The target is a replication-relaxation family protein from Streptomyces flaveolus, possibly a single domain of it.

Target sequence: MTDVETGSRDRLAVAVLTQYRMATTEQMHLILSPDVRIEQTRRRLVKLRGEGLIDRVTLPQAGRTRVWHATR

Starting minibinder sequence: MIVIIQIENGYISLLPIMRPRGPSFLHEMELYRIKDTEKGLKEAKKSAEVIAELWRSINKDSPDNGVEIIIVNLN

Predicted starting complex, target first:
């Protein structure tokens, strides 16, 4: 379940961004895995970006909030 | 989409609202919350423009690709 769950959450992340177009790291965390530390979600999103499936913009503010979206 | 810059109780919140309202499991949630200062408001306005540009780009084929930025002061 855990190994399958990892691939399942990757698919869910891409599906969420395809359907809703954009979401912050924090919003993706609440959707994907609210019970664990946000660092797991952050790692997943960075991995998916490295694979070319999603990307992000960084908001111009001190907190550097990142908003993710699916690649075109 | 409406991007709300909400000012309340000494803080500024940036809230993207999608219309019509989507499924309840994906609530409109603030993107961030910062202190209500002149610099903070400038940052919120710039951030709202970044969000607006992103929305227009990824929804170019949608009839609901418009974006409005609104400042709401509740103090």

All structures and outcomes described here are model-based predictions, untested by experiment.

Grafting Tyr32Phe onto the starting binder greatly improves its predicted grip on the target. Both rings, on the binder's third strand, rest against target Leu59 and Gln61, and binder Met18 gains a contact with target Met22. The mutation removes only a hydroxyl, which suggests that this site prefers a nonpolar group that is cheaper to withdraw from water. This candidate becomes the parent sequence.

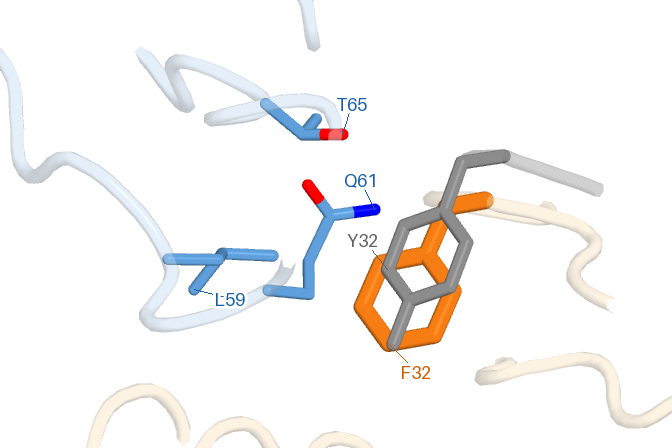
Tyr32Phe, with the old side chain in gray, the new one in orange, and target Leu59, Gln61 and Thr65 in blue. Here and below, any dashes link polar atoms that lie close in one sampled model; the description keeps to bonds found in a majority of the models.

With Gln6Lys applied, predicted binding to the target is reduced. Neither residue at this first-strand position makes a lasting contact with the target, so the interface offers no explanation. The parent sequence keeps Gln6.

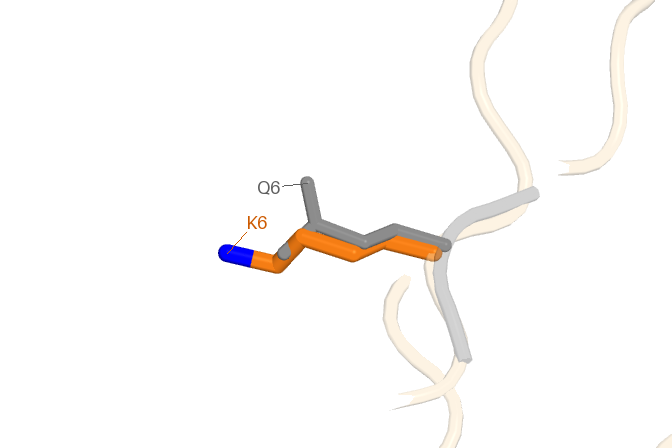
Gln6Lys, with no target residue near enough to be drawn.

The binder is altered by Ser57Lys. Its modelled grip stays about as it was. This helix position has no steady partner on the target before or after, so the added length and charge apparently go unused. The mutation is not retained.

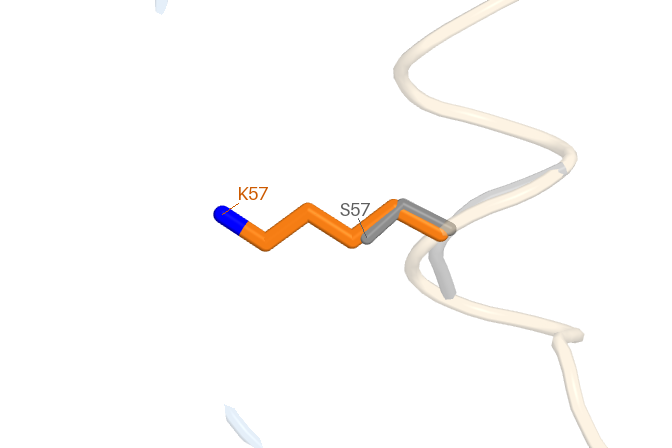
Ser57Lys, with no target residue within drawing range.

Introducing His27Tyr into the parent sequence leaves its predicted grip essentially unchanged. On the third strand, either ring lies against target Tyr20 and seems to do the same job. Binder Pro20 also reaches that tyrosine, while binder Arg21 comes close to the like-charged target Arg21. His27 stays.

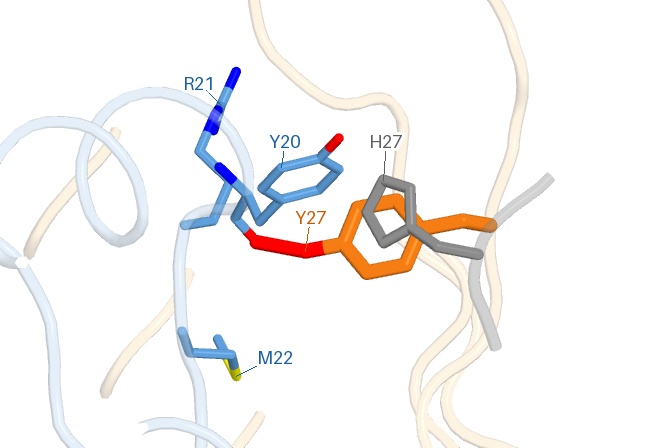
His27Tyr beside target Tyr20, Arg21 and Met22.

With Met1Val applied, binding is expected to weaken. Methionine at the start of the first strand touches target Met22, whereas the shorter valine has no stable contact, and binder Leu54 loses that same partner. The binder loop at Pro20 and Arg21 gains contacts with target Gln19 and Tyr20, but these apparently fail to compensate for poorer coverage of the target methionine. The candidate is set aside.

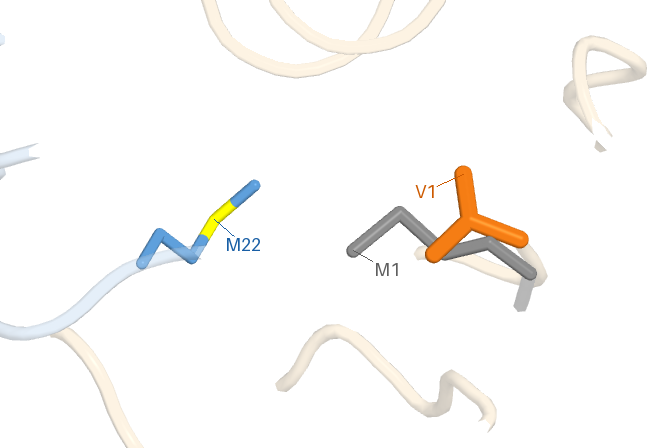
Met1Val beside target Met22.

The parent sequence is altered by Met29Leu, and its computed grip remains much the same. Methionine on the third strand lies against target Gln27, which leucine only grazes, while binder Pro23 picks up target Tyr20. The lost packing may be minor or offset by this gain. Met29 is kept.

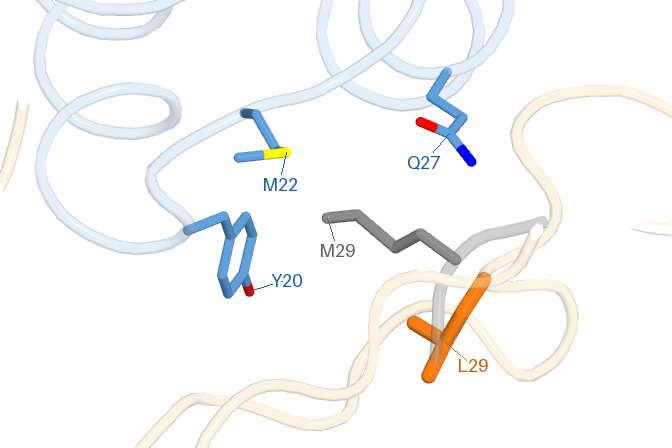
Met29Leu with target Tyr20, Met22 and Gln27.

Grafting Leu54Ile onto the parent sequence sharply loosens its predicted grip. Both isomers reach from the helix to target Met22, Val57 and His69, so the contacts alone do not explain the loss. Isoleucine branches next to the backbone, which may fit this surface less well and is generally less favorable in a helix. Leucine stays.

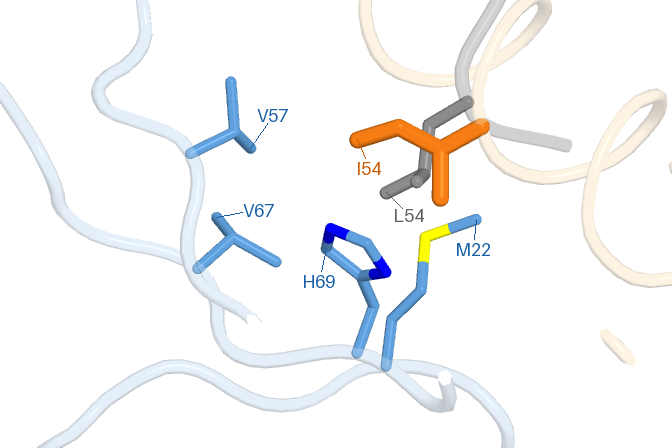
Leu54Ile among target Met22, Val57, Val67 and His69.

With Lys46Glu + Leu54Phe applied to the helix, predicted binding is reduced. Position 46 only brushes target Pro60 with either charge. Phenylalanine keeps leucine's partners, but binder Val50, Ile51 and Ile58 lose target Val57, Val67 and His69, respectively. The larger ring may prop the helix away from the target, although the two mutations cannot be judged separately. Neither is kept.

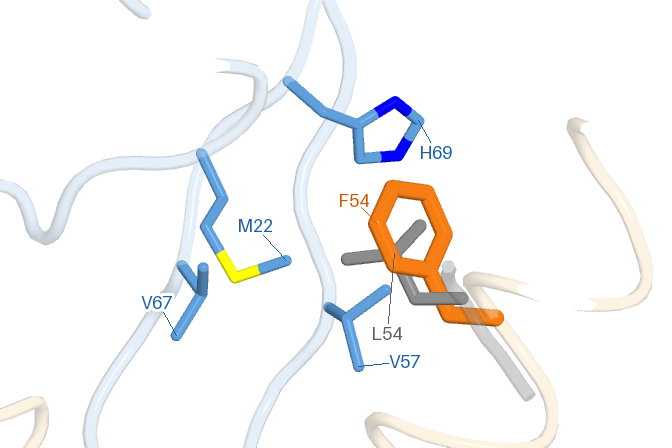
Leu54Phe among target Met22, Val57, Val67 and His69.

The binder is altered by Ser47Gln. Its modelled grip is thereby greatly loosened. The small serine on the helix sits against target Leu59, whereas the glutamine candidate cannot be placed reliably on the target. Crowding is a plausible cause, though there are no dependable new contacts to confirm it. The parent sequence stands.

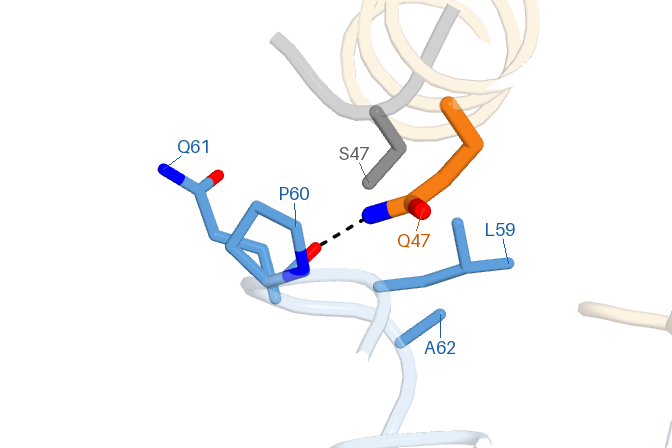
Ser47Gln with target Leu59, Pro60, Gln61 and Ala62.

Introducing Asn65Asp + Ile70Lys improves the predicted grip. Neither position, in a loop and the fourth strand respectively, steadily touches the target before or after. Elsewhere, binder Pro20 settles against target Gln19 and Tyr20, and binder Arg21 forms a backbone-to-backbone hydrogen bond with target Gln19, while binder Leu54 loses target Met22. The benefit appears indirect and cannot be assigned to either mutation alone. Both enter the parent sequence.

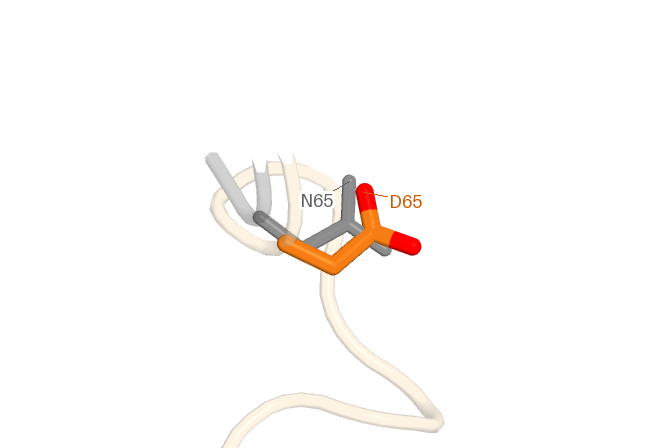
Asn65Asp, with no target residue close enough to appear.

With Leu14Tyr + Arg21Tyr applied, computed binding falls steeply. Position 14, on the second strand, only skims target Leu59 in either form. In the loop, binder Arg21 touches target Thr18 and Arg21 and bonds to the backbone of target Gln19, but tyrosine keeps none of this. Binder Pro20 also disengages, and binder Glu30 loses its backbone hydrogen bond to target Gln27. Release of the loop may outweigh new packing by binder Leu26 and Leu54, although neither mutation is tested alone. Both are discarded.

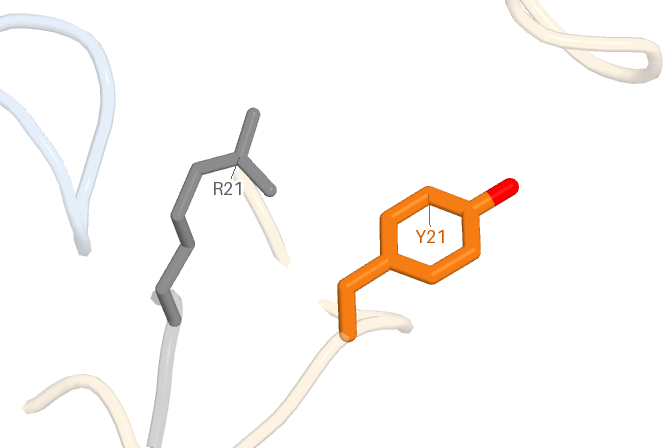
Arg21Tyr, with the old binder laid onto the new pose and no target residue near enough to be drawn.

The parent sequence is altered by Gly66Asp, and its predicted grip holds about level. Neither loop residue engages the target consistently. Binder Arg21 gains a hydrogen bond to the backbone of target Thr18 without evident benefit, and Gly66 remains.

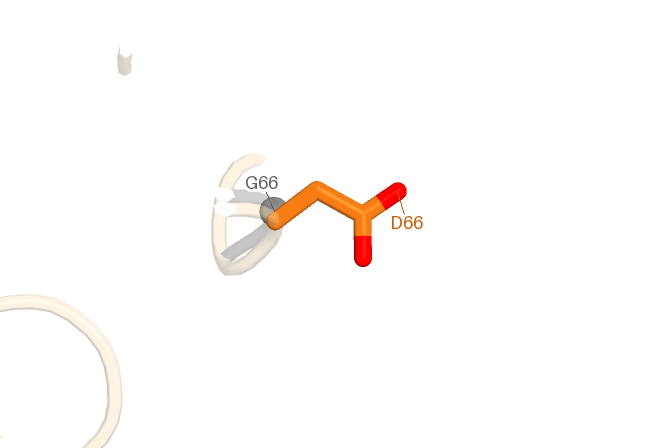
Gly66Asp, with no target residue in drawing range.

Grafting Pro16Tyr onto the parent sequence leaves its modelled grip about the same. Proline on the second strand scarcely reaches target Met22, whereas tyrosine lies against it and hydrogen-bonds to its backbone. Binder Met18 and Leu54 gain target Tyr20 and Met22, respectively, while binder Leu31 loses target Val67. The new bond may only repay the cost of taking a polar group out of water. The mutation is not adopted.

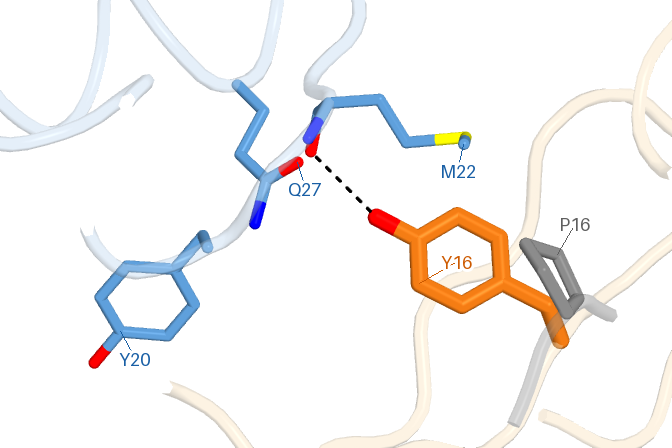
Pro16Tyr with target Tyr20, Met22 and Gln27.

With Phe32Gln applied, binding is predicted to be much weaker. Glutamine still meets target Leu59 and Gln61, but binder Leu31 loses target Leu59, and binder Glu43 loses its hydrogen bond to the backbone of target Ala62. A flexible amide seems a poor substitute for the flat nonpolar ring, in keeping with the earlier gain from removing a hydroxyl here. Phe32 stays.

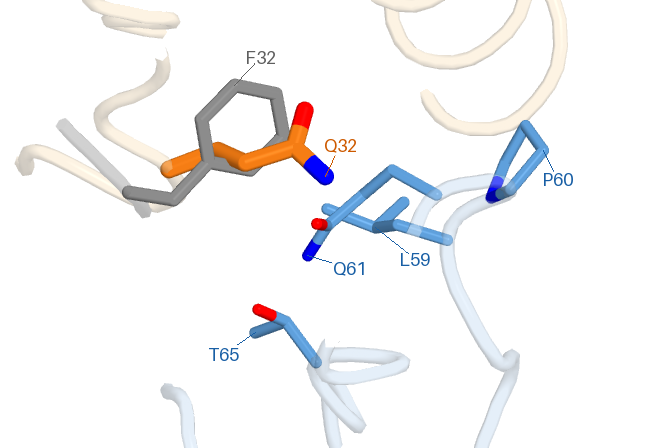
Phe32Gln with target Leu59, Pro60, Gln61 and Thr65.

The binder is altered by Met18Tyr + Glu30Tyr. Its computed grip changes little. On the second strand, Tyr18 keeps methionine's contact with target Met22, adds target Tyr20, and hydrogen-bonds to the backbone of both. Position 30, on the third strand, bonds to target Gln27 through its backbone with either side chain. Some packing is gained elsewhere, but binder Arg21 loses its backbone bond to target Gln19, so gains and losses may cancel. Neither mutation is carried forward.

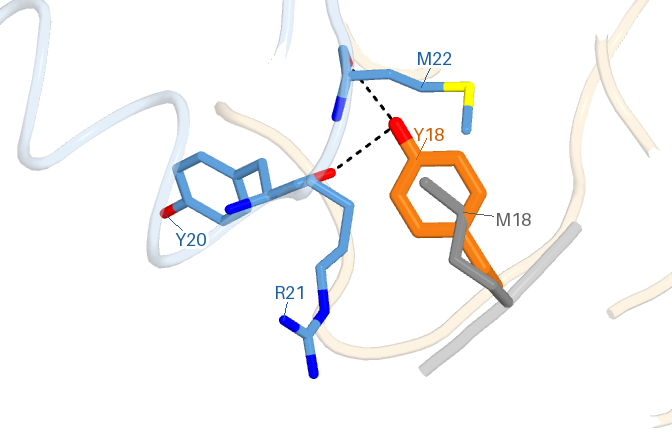
Met18Tyr beside target Tyr20, Arg21 and Met22.

Introducing Pro20Leu leaves the predicted grip roughly unchanged. The loop proline touches target Gln19 and Tyr20, while leucine keeps only the tyrosine, and binder Arg21 again loses its backbone bond. In possible compensation, binder Leu54 regains target Met22 and the backbone of binder Ile58 bonds to target Arg21. Pro20 is retained.

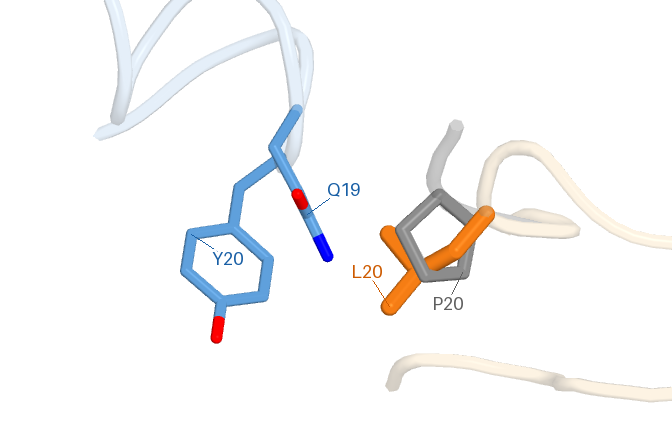
Pro20Leu beside target Gln19 and Tyr20.

With Pro16Ile applied, predicted binding is enhanced. Isoleucine turns proline's glancing contact with target Met22 into proper packing. The surrounding shifts resemble those with Tyr16, plus a hydrogen bond from binder Arg21 to the backbone of target Thr18. Since tyrosine also reaches the methionine without benefit, the advantage may lie in a compact, nonpolar side chain whose branching suits a strand. This candidate becomes the parent sequence.

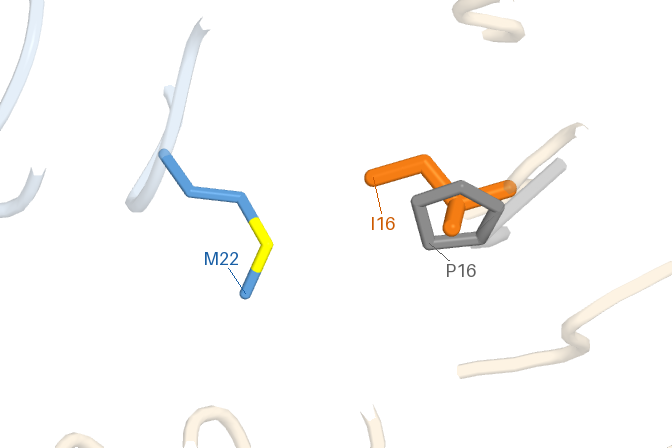
Pro16Ile beside target Met22.

The parent sequence is altered by Phe32Glu + Asp64Trp. Its modelled grip is thereby loosened. Glutamate keeps target Leu59 and hydrogen-bonds to target Thr65, but gives up target Gln61, and the bond from binder Glu43 to target Ala62 disappears again. In the loop, Asp64 forms a salt bridge with target Arg21, whereas tryptophan finds no steady partner. Either mutation could account for the decline, and both are dropped.

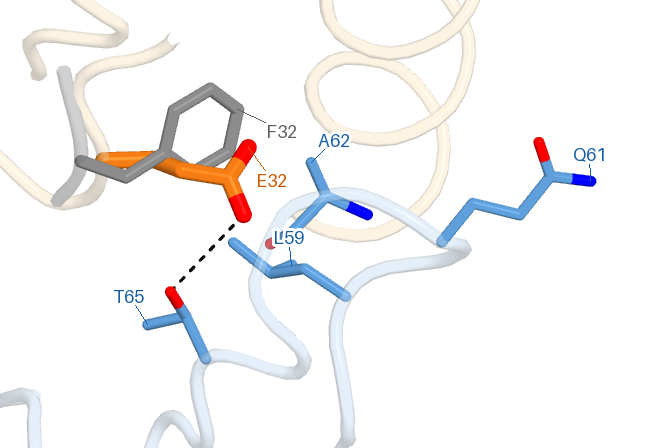
Phe32Glu with target Leu59, Gln61, Ala62 and Thr65.

Grafting Ser47Thr onto the parent sequence greatly weakens its predicted grip. Threonine adds target Pro60 to serine's contact with target Leu59, but binder Val50 loses target Val57 and Leu59, and binder Ile51 loses target Val67. Together with the glutamine result, this suggests that the helix has no room here for even an extra methyl group. Ser47 stays.

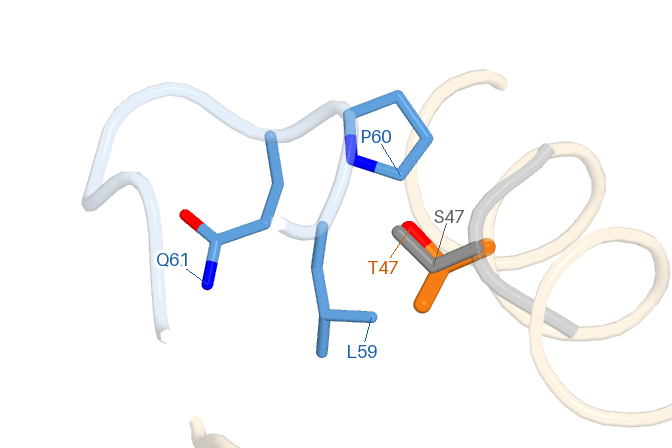
Ser47Thr with target Leu59, Pro60 and Gln61.

The best design overall carries Pro16Ile + Tyr32Phe + Asn65Asp + Ile70Lys. It is predicted to bind far better than the starting sequence, and its interface is modelled with confidence.

Final sequence: MIVIIQIENGYISLLIIMRPRGPSFLHEMELFRIKDTEKGLKEAKKSAEVIAELWRSINKDSPDDGVEIKIVNLN

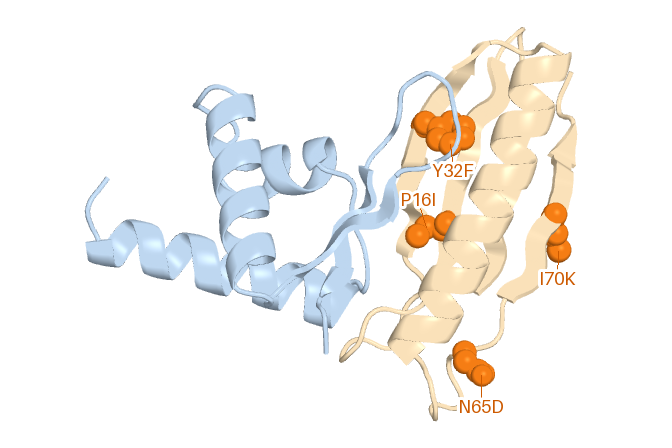
The whole final complex, with the target in pale blue, the binder in pale orange and the side chains that differ from the start as orange spheres.

The predictions favor a binder that covers the target's nonpolar surface at Met22, Val57, Leu59 and Val67 with closely fitted side chains. The binder helix supplies Val50, Ile51, Leu54 and Trp55, with leucine preferred at 54 and a small serine at 47. From the strands, phenylalanine at 32 suits target Leu59 and Gln61, and isoleucine at 16 suits target Met22.

Around this core, the favored design holds its Pro20 and Arg21 loop against target Thr18, Gln19 and Tyr20. Binder Glu30 and Glu43 hydrogen-bond to target Gln27 and Ala62, respectively, while binder Asn59 and Asp64 engage target Arg21, although the separate worth of these polar links is not established. Binder Asp65 and Lys70 are favored as a pair despite making no steady target contact.

The predictions argue against polar side chains at binder position 32, enlargement at 47, and isoleucine or probably an aromatic ring at 54. They also caution against Met1Val and Gln6Lys and, less certainly, against replacing binder Arg21 or Asp64 with aromatic residues. Extra tyrosine hydrogen bonds near target Met22 bring no clear predicted gain, so a close nonpolar fit appears to matter more there than added polar contacts.